# Shaping an antibody against a plant Gnk2-homologous domain

Our target is a Gnk2-homologous domain of cysteine-rich receptor-like protein kinase 46, from Arabidopsis thaliana. The site is mostly helical, with a little strand and loop alongside, and it mixes charged and hydrophobic side chains.

Here is the target: VSHQDTKICASDKEKSAEFKGLVKEVTKSIVEAAPYSRGFSVAKMGIRDLTVYGLGVCWRTLNDELCKLCLADGALSVTSCLPSKEGFALNAGCYLRYSNYTF

And here is our starting binder, an antibody Fv: VH: QVQLVQSGAEVKKPGASVKVSCKGSGYIEDFPIIHWVRQAPGQRLEWIGEIRFGNGKTRYNQKFKGRVTLTVDISASTAYMELSSLRSEDTAVYYCARFDFSVSSIDIWGQGTLVTVSS VL: DVVMTQSPLSLPVTPGEPASISCRSSQSLLDPIFGDDLNWYLQKPGQSPQLLIYGVSNRASGVPDRFSGSGSGTDFTLKISRVEAEDVGVYYCMQNGVSQHTFGQGTKVEIK

This is the structural model for those sequences.
């Protein structure tokens, strides 16, 4: 149920002007890829000394279309975390996370 | 001043290949992703694909998949676009452009390279 | 593929007058993370395209405040509050939020 979805943002913030754009590209990559990679995708993208890491997982009960919709909604949820160094969303059926460090 | 400088105009016959270069000024870190876009005479701009300098990963417009190859030479700060099996409809100006994460958009464009395909 | 449709395709203007260009997408450009990814470019005669507006309404560096963008979903507008002679050229909208990047047909703005 969507009202039971969980979003958690780290308190620390990333100040680089490029951070939001990196998170955008990493989360887009995951949302596009995970449905067609058995519900799992990791991605990373960096510029200079800044790297953004992302992970997306869909439960096996979701078909490809539902997986994509669930992860897209998760990506929307973590938008309110920015510019937090880390954000993740646990939705009914999927999990999406970004950070500026490896996990 | 970040700039992208492309190779000169080319004339090719149908069936040949062309390789256009795009050299970035300054440090490689200022060009994290290079996009390629073309414009045939009187036609709209058309996205060809993108390549990441750091790892060489590419994404291609489906229309060109199989005929286009994007590569980079990190030490030369240069990106390349090769288009094979040329046809007369591939006659166009080919641009490279930098993606800027701070605005999430293509912002710096090369000067363009005219490729003419004629019998 | 997302089709971007501009209107008008030709826009003769008188200097000092306002101008408005419409761009419509065949699918919603909804990007729930960062808003609609709709950009505007100007290609002046003999030049490469240059970025005017990114993210629907944000002016790129050095772009005069007479340029403004608006819209959401499938309908977007670029406005020039007072056209100057240096504003002539072809204006393109571009979407970069749905799988691939696509451009509109272009709108040629010229002094009448």
């Amino acid at each position: 149920v969507s009202h039971q979805d969980t979003k958690i943002c780290a308190s620390d913030k990333e100040k680089s002007a490029e951070f939001k754009g990196l998170v955008k590209e990493v989360t887009k990559s995951i949302v596009e890829a995970a449905p067609y990679s058995r519900g799992f995708s990791v991605a990373k993208m960096g510029i200079r000394d800044l790297t953004v890491y992302g992970l997306g997982v869909c439960w096996r009960t979701l078909n490809d279309e539902l997986c994509k919709l669930c992860l897209a909604d998760g990506a929307l949820s973590v938008t309110s975390c920015l510019p937090s160094k880390e954000g993740f969303a646990l939705n009914a059926g999927c999990y999406l996370r970004y950070s500026n460090y490896t996990f | 001043q970040v700039q992208l400088v492309q190779s000169g105009a080319e004339v090719k016959k149908p069936g040949a290949s062309v390789k256009v270069s795009c050299k970035g000024s300054g440090y490689i870190e200022d060009f994290p992703i290079i996009h390629w876009v073309r414009q045939a005479p009187g036609q709209r701009l058309e996205w060809i694909g993108e390549i990441r300098f750091g790892n060489g990963k590419t994404r291609y417009n489906q229309k060109f998949k199989g005929r286009v190859t994007l590569t980079v030479d990190i030490s030369a700060s240069t990106a390349y676009m090769e288009l094979s099996s040329l046809r007369s409809e591939d006659t166009a100006v080919y641009y490279c452009a930098r993606f800027d994460f701070s605005v999430s958009s293509i912002d710096i464009w090369g000067q363009g390279t005219l490729v003419t395909v004629s019998s | 593929d997302v089709v971007m449709t501009q209107s008008p395709l030709s826009l003769p203007v008188t200097p000092g007058e306002p101008a408005s260009i419409s761009c419509r997408s065949s699918q919603s450009l909804l990007d729930p993370i960062f808003g609609d990814d709709l950009n505007w470019y100007l290609q002046k005669p003999g030049q490469s395209p240059q970025l005017l507006i990114y993210g629907v309404s944000n002016r790129a560096s050095g772009v005069p405040d007479r340029f403004s963008g608006s819209g959401s979903g499938t309908d977007f507008t670029l406005k020039i509050s007072r056209v100057e002679a240096e504003d002539v050229g072809v204006y393109y909208c571009m979407q970069n939020g749905v799988s691939q990047h696509t451009f509109g047909q272009g709108t040629k703005v010229e002094i009448k």

Every structure and every effect on binding you will meet is computed, not measured. Binder residues carry the label VH or VL, and numbering runs sequentially along each chain. A script picks the swaps, and each trial is compared with the best design so far, which we call the reference.

## Trial 1

Looking at VL G35→L, the predicted binding verdict is favorable. Neither residue makes a lasting target contact from this spot in CDR-L1. Elsewhere, VH F101 gains a backbone hydrogen bond with target G21, while VL F34 comes away from target K24. Replacing a flexible glycine may change how the loop settles, though the contacts offer no direct explanation. This becomes our reference.

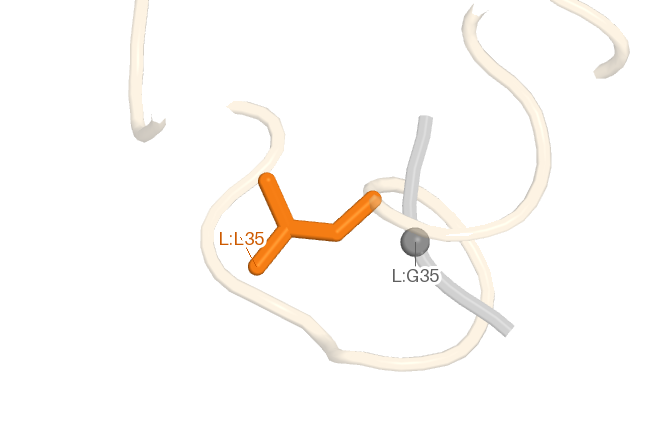
VL G35→L, with the old residue gray and the new one orange; target residues, blue in close-ups, are too distant to be drawn here. Only one of the repeated predictions is pictured each time, with dashes for its possible hydrogen bonds; only those that persist from model to model count as bonds in the text.

## Trial 2

When VH S102→A is introduced, the modelled complex is about as tight as before. Alanine rests against target A17 just as serine does, so the hydroxyl at this CDR-H3 position seems dispensable. The backbone bond between VH F101 and target G21 disappears at no evident cost. The reference stays.

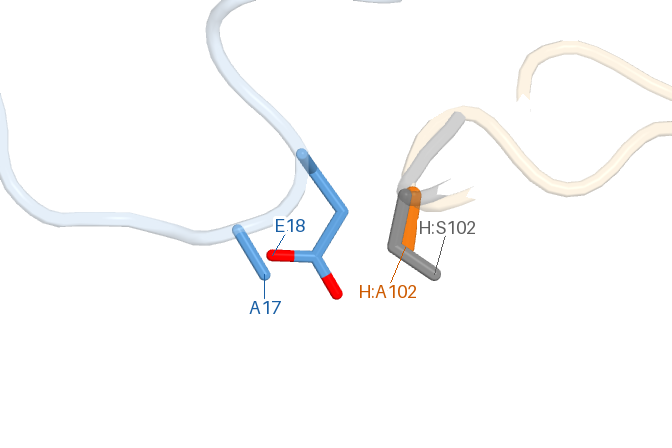
VH S102→A beside target A17 and E18.

## Trial 3

Predicted binding, given VH F99→N + VL P32→L + VL G97→S + VL S99→H, drops. In CDR-H3, the ring of VH F99 lies against target E25, which asparagine only grazes, and VL position 32 loses target L76. VL S97 keeps the backbone hydrogen bond to target K28. VL H99 gains a hydrogen bond to target K68, and VH R52 a salt bridge to target E25, but these apparently cannot repay the lost packing. We keep none of the swaps.

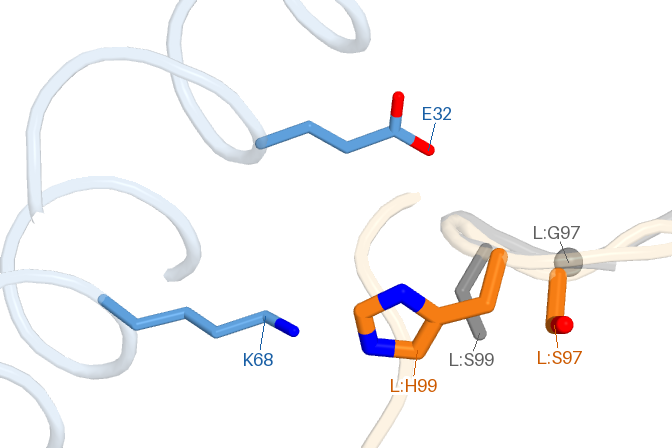
VL S99→H + VL G97→S, with target E32 and K68.

## Trial 4

When introduced into this binder, VH F31→Y + VH G56→E + VH K57→R + VL L29→Y improves predicted binding. None of the old residues holds a steady contact, and among the new ones only VH R57, in CDR-H2, reaches the target, brushing S29 and A33. Nearby, VH R52 forms a salt bridge with target E25. We cannot single out one swap for credit, and all four go forward.

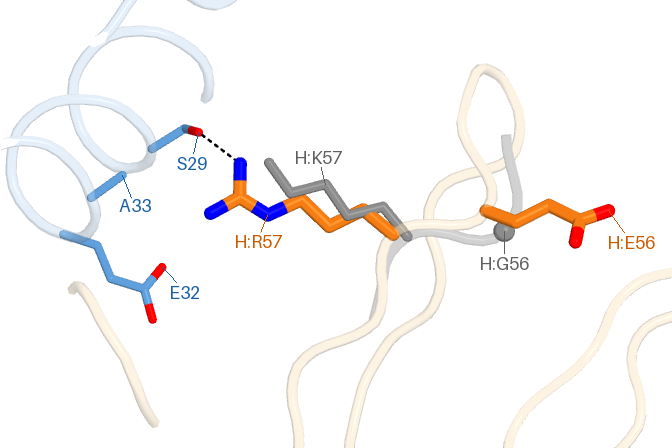
VH K57→R + VH G56→E near target S29, E32 and A33.

## Trial 5

Basically, VH P32→K + VL D36→E + VL N96→Y pushes computed binding downward. VL D36, in CDR-L1, pairs with target K24, and glutamate loses that salt bridge despite having the same charge, so length may matter. VL Y96 gains a hydrogen bond to target E25, but its neighbor VL G97 loses the one to target K28. VH position 32 skims target G46 and I47 either way. The reference stands.

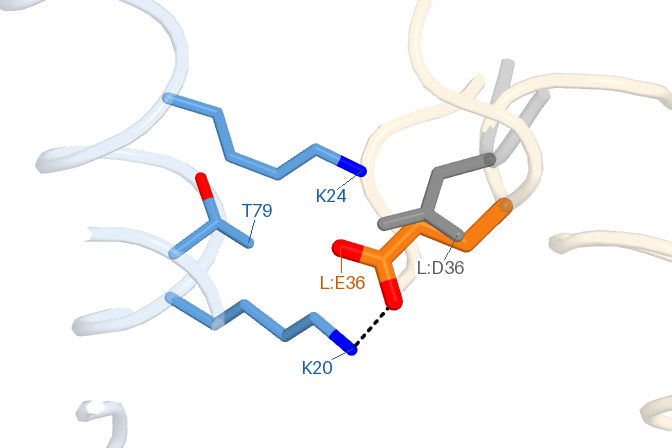
VL D36→E with target K20, K24 and T79.

## Trial 6

A note on VH D30→K: predicted binding goes down. The aspartate, in CDR-H1, forms a salt bridge with target R48, whereas lysine merely brushes target I47. Because this swap comes alone, we can reasonably infer that this edge of the site prefers a negative partner. New contacts from VL F34 to target A75 and from VL D36 to target K20 do not compensate, so we keep the aspartate.

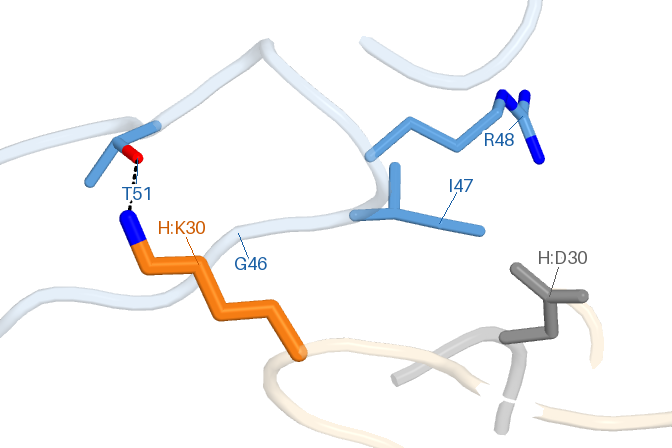
VH D30→K with target G46, I47, R48 and T51, the old binder laid onto the new pose.

## Trial 7

Looking at VH F101→Y + VL L30→V, the computed verdict is unfavorable. VH F101, in CDR-H3, nestles among target E18, G21, L22 and E25 on a helix and M45 and I47 on a strand. Tyrosine keeps the helix but loses the strand, and VH I33 also loses target M45. Perhaps the hydroxyl fits this hydrophobic recess poorly, although VL V30, now grazing target K68, could contribute. Both swaps are dropped.

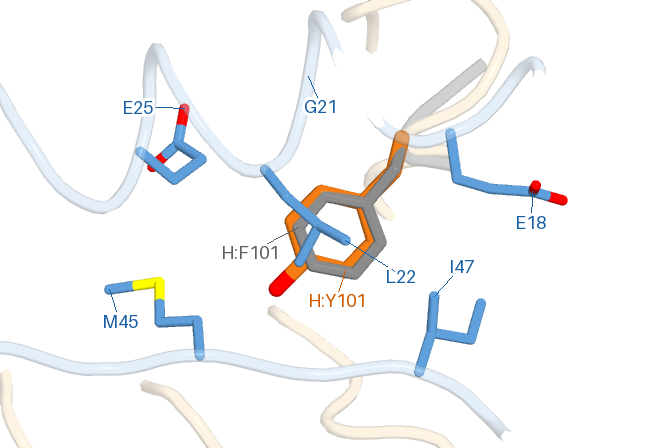
VH F101→Y among target E18, G21, L22, E25, M45 and I47.

## Trial 8

When VH R52→T + VH F99→P + VL L35→P + VL H101→T is introduced, the predicted complex is weaker. Target E25 loses both its salt bridge to VH R52 and the ring of VH F99. VL P35 lightly meets target L76, VL position 101 loses its faint touch on target K28, and that lysine trades its hydrogen bond from VL G97 to VL N96. The new prolines may also strain their loops. We keep the reference.

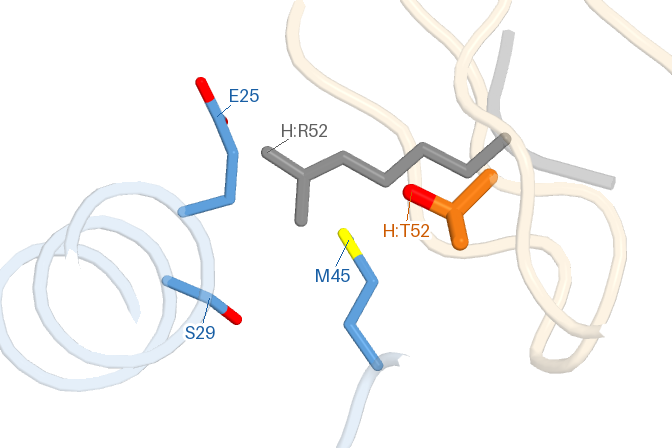
VH R52→T with target E25, S29 and M45.

## Trial 9

Modelled binding, given VH P32→R + VH R52→A + VH F99→N + VL I33→L, falls. Target E25 loses the same partners again, and VH R32, while leaning on target I47, brings a positive charge close to target R48. There are gains: VL L33 settles against target A75 and L76, and VH Y31 against target M45 and G46. The losses and the likely repulsion seem to outweigh them, and nothing carries forward.

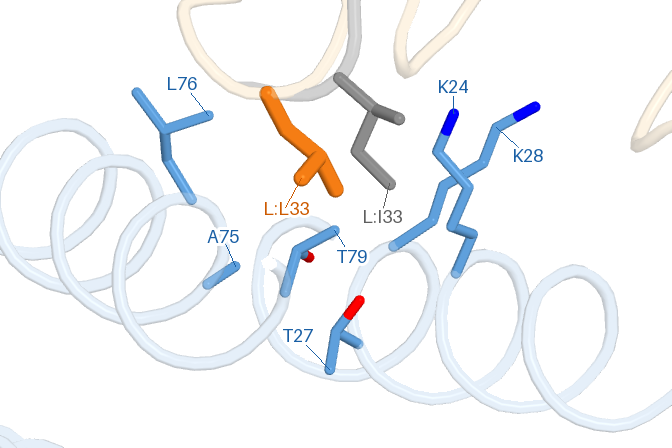
VL I33→L with target K24, T27, K28, A75, L76 and T79.

## Trial 10

Put into this binder, VH F101→M + VH S104→T + VL D37→K impairs predicted binding. Methionine covers most of the phenylalanine's footprint but misses target I47, and VH T104 retains only a light touch on target G21. In CDR-L1, reversing the charge of VL D37 removes its salt bridge to target K24. Either the poorer fit or the lost pairing could be responsible. The reference is unchanged.

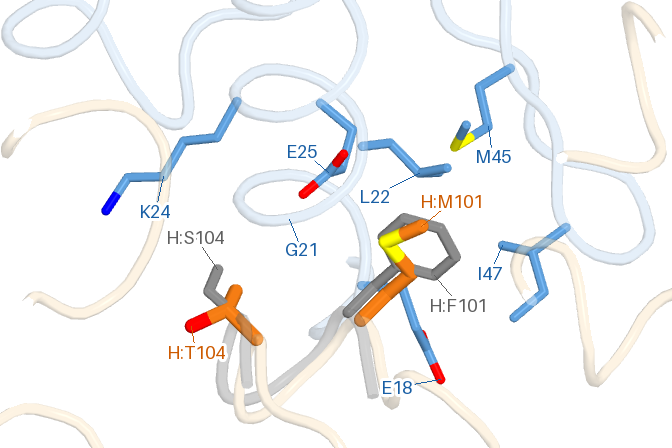
VH F101→M + VH S104→T with target E18, G21, L22, K24, E25, M45 and I47.

## Trial 11

Basically, VH R52→K + VL D37→G sends expected binding downward. Lysine stays against target M45 but does not reproduce arginine's salt bridge to target E25. Glycine has no side chain to offer target K24, so that bridge goes too. VL I33 picks up target A75, apparently too little to compensate. This trial alone cannot separate the losses, and we discard both swaps.

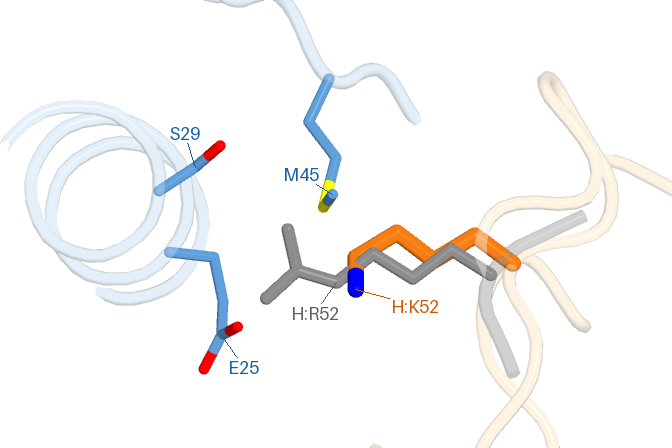
VH R52→K beside target E25, S29 and M45.

## Trial 12

A note on VH R52→I + VL P32→S: computed binding stays roughly put. Isoleucine keeps the contact with target M45 and gives up the bridge to target E25. VL position 32 leaves target A72, and VL G97 loses its bond to target K28. So the VH R52 bridge looks expendable, which points toward VL D37 as the costlier loss in the previous trial. We stay with the reference.

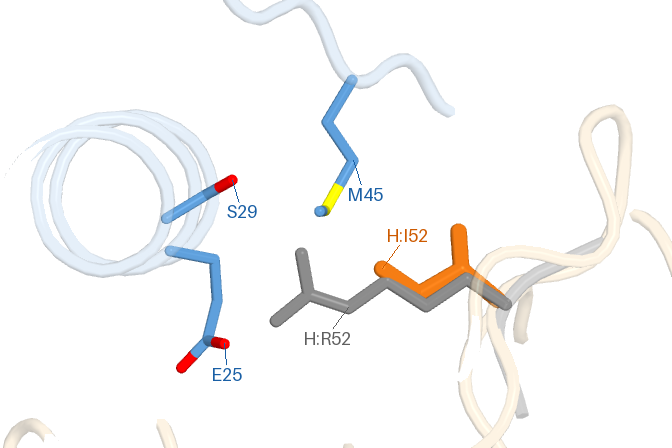
VH R52→I beside target E25, S29 and M45.

## Trial 13

Looking at VH S102→A + VL I33→V + VL L35→D, the predicted verdict is favorable. The alanine, neutral on its own earlier, still meets target A17. VL position 33 shifts its light touch from target K28 to L76, and VL D35 has no stable partner. Their neighbors gain, however: VL F34 reaches target A75, and VL D36 pairs with target K20. A more acidic CDR-L1 may sit better against this lysine-rich helix. All three swaps enter the reference.

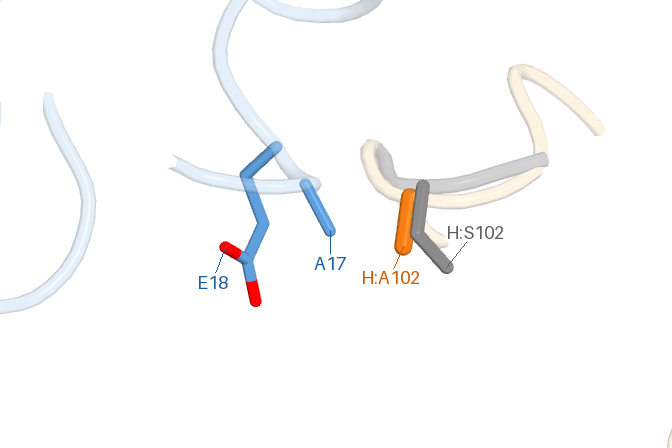
VH S102→A with target A17 and E18.

## Trial 14

When VH R59→Q + VL D37→R is introduced, the modelled complex is far weaker. VL D37 bridges target K24 and K28, whereas arginine pairs with target E25 instead. The pose shifts, and VL Y29 and VL P32 lose target L69 and A72. Glutamine also drops the light contacts of VH R59 along the helix. The charge reversal is the likelier cause, given the other swaps at VL D37. We keep neither change.

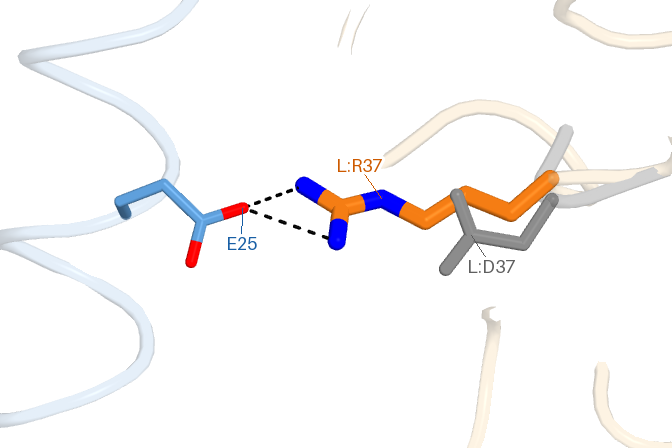
VL D37→R with target E25, the old binder laid onto the new pose.

## Trial 15

Predicted binding, given VH F101→H + VL L30→V + VL F34→M, drops sharply. No reliable arrangement of the complex emerges, so we have only the old contacts to read. VH F101 fills its recess, VL F34 lies across target K24, K28, A75, L76 and T79, and VL L30 grazes target E65 and K68. Replacing both phenylalanines plausibly removes an anchor from each chain. The reference holds.

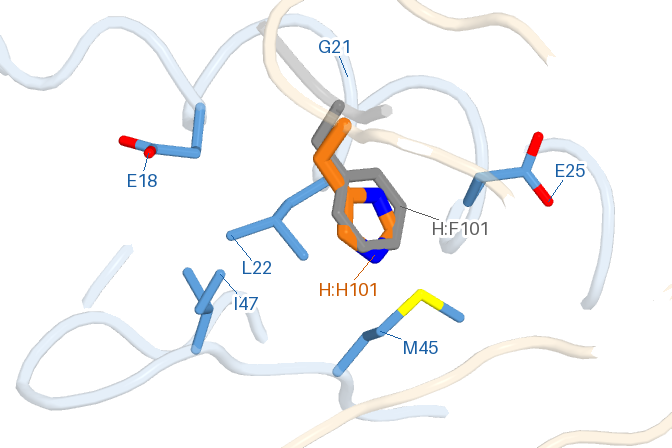
VH F101→H with target E18, G21, L22, E25, M45 and I47.

## Trial 16

When introduced into this binder, VH F101→W + VL V33→I severely impairs predicted binding. Again the placement is too uncertain to read new contacts. VL V33 only brushes target L76, and earlier references accommodate isoleucine there, so suspicion falls on tryptophan. Its double ring may be too bulky for the space between helix and strand. We set both swaps aside.

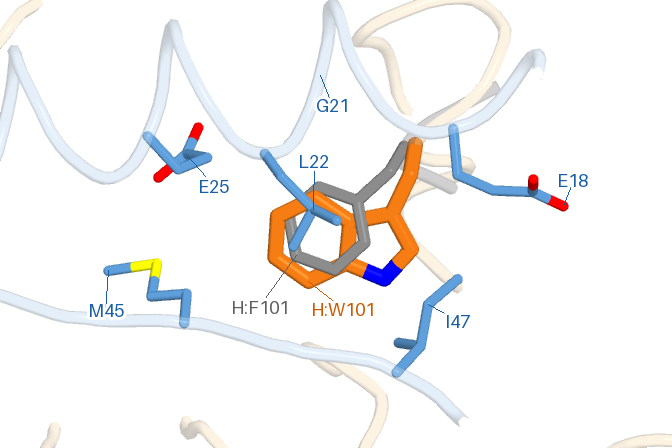
VH F101→W with target E18, G21, L22, E25, M45 and I47.

## Trial 17

Basically, VL L30→E + VL N58→D pushes predicted binding upward. Where leucine only skims target E65 and K68, VL E30 makes a hydrogen bond to K68 involving the backbone. VL position 58, in CDR-L2, has no lasting contact before or after. Extra negative charge may suit the target's lysines, but neither swap forms a salt bridge, and we cannot divide the credit. Both are kept.

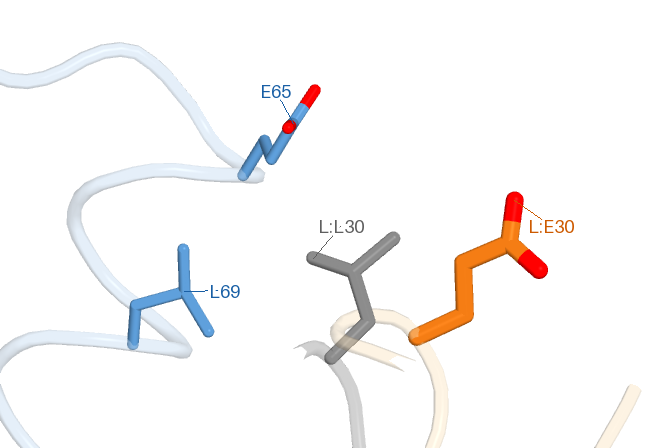
VL L30→E near target E65 and L69.

## What this target wants

Trial 17 gives our best design, predicted to bind far better than the start, with a confidently modelled interface. It carries VH F31→Y + VH G56→E + VH K57→R + VH S102→A, together with VL L29→Y + VL L30→E + VL I33→V + VL G35→D + VL N58→D.

Here is its sequence: VH: QVQLVQSGAEVKKPGASVKVSCKGSGYIEDYPIIHWVRQAPGQRLEWIGEIRFGNERTRYNQKFKGRVTLTVDISASTAYMELSSLRSEDTAVYYCARFDFAVSSIDIWGQGTLVTVSS VL: DVVMTQSPLSLPVTPGEPASISCRSSQSYEDPVFDDDLNWYLQKPGQSPQLLIYGVSDRASGVPDRFSGSGSGTDFTLKISRVEAEDVGVYYCMQNGVSQHTFGQGTKVEIK

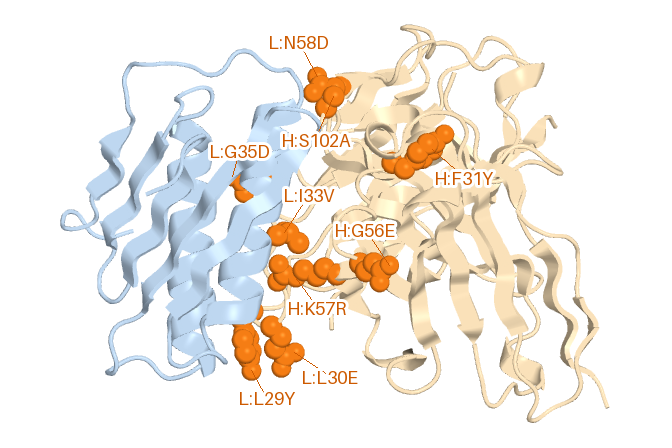
The whole final complex, with the target pale blue, the binder pale orange and side chains that differ from the start as orange spheres.

So what do the predictions favor? First, they favor aromatic rings that fit: VH F101 between the target's helix and strand, VH F99 against target E25, and VL F34 against target K24, K28 and A75. Every trial replacing one of these fares worse, although other swaps always come along.

Second, they favor acids facing the target's bases: VH D30 for target R48, and VL D36 and VL D37 for target K20, K24 and K28. Around this core, the final model has VH R57 bonding to target S29, VH R59 pairing with target E32, and VL Y29 and VL E30 meeting target L69 and K68. There is some freedom at VH position 102, which takes serine or alanine, and at VH position 52, where isoleucine appears to serve about as well as arginine.

Finally, the predictions argue against positive charge near target R48, against removing or reversing the charge of VL D37, and against a larger, more polar or more flexible substitute for VH F101. They favor keeping the phenylalanines and salt-bridging aspartates in place while adjusting the loop positions around them.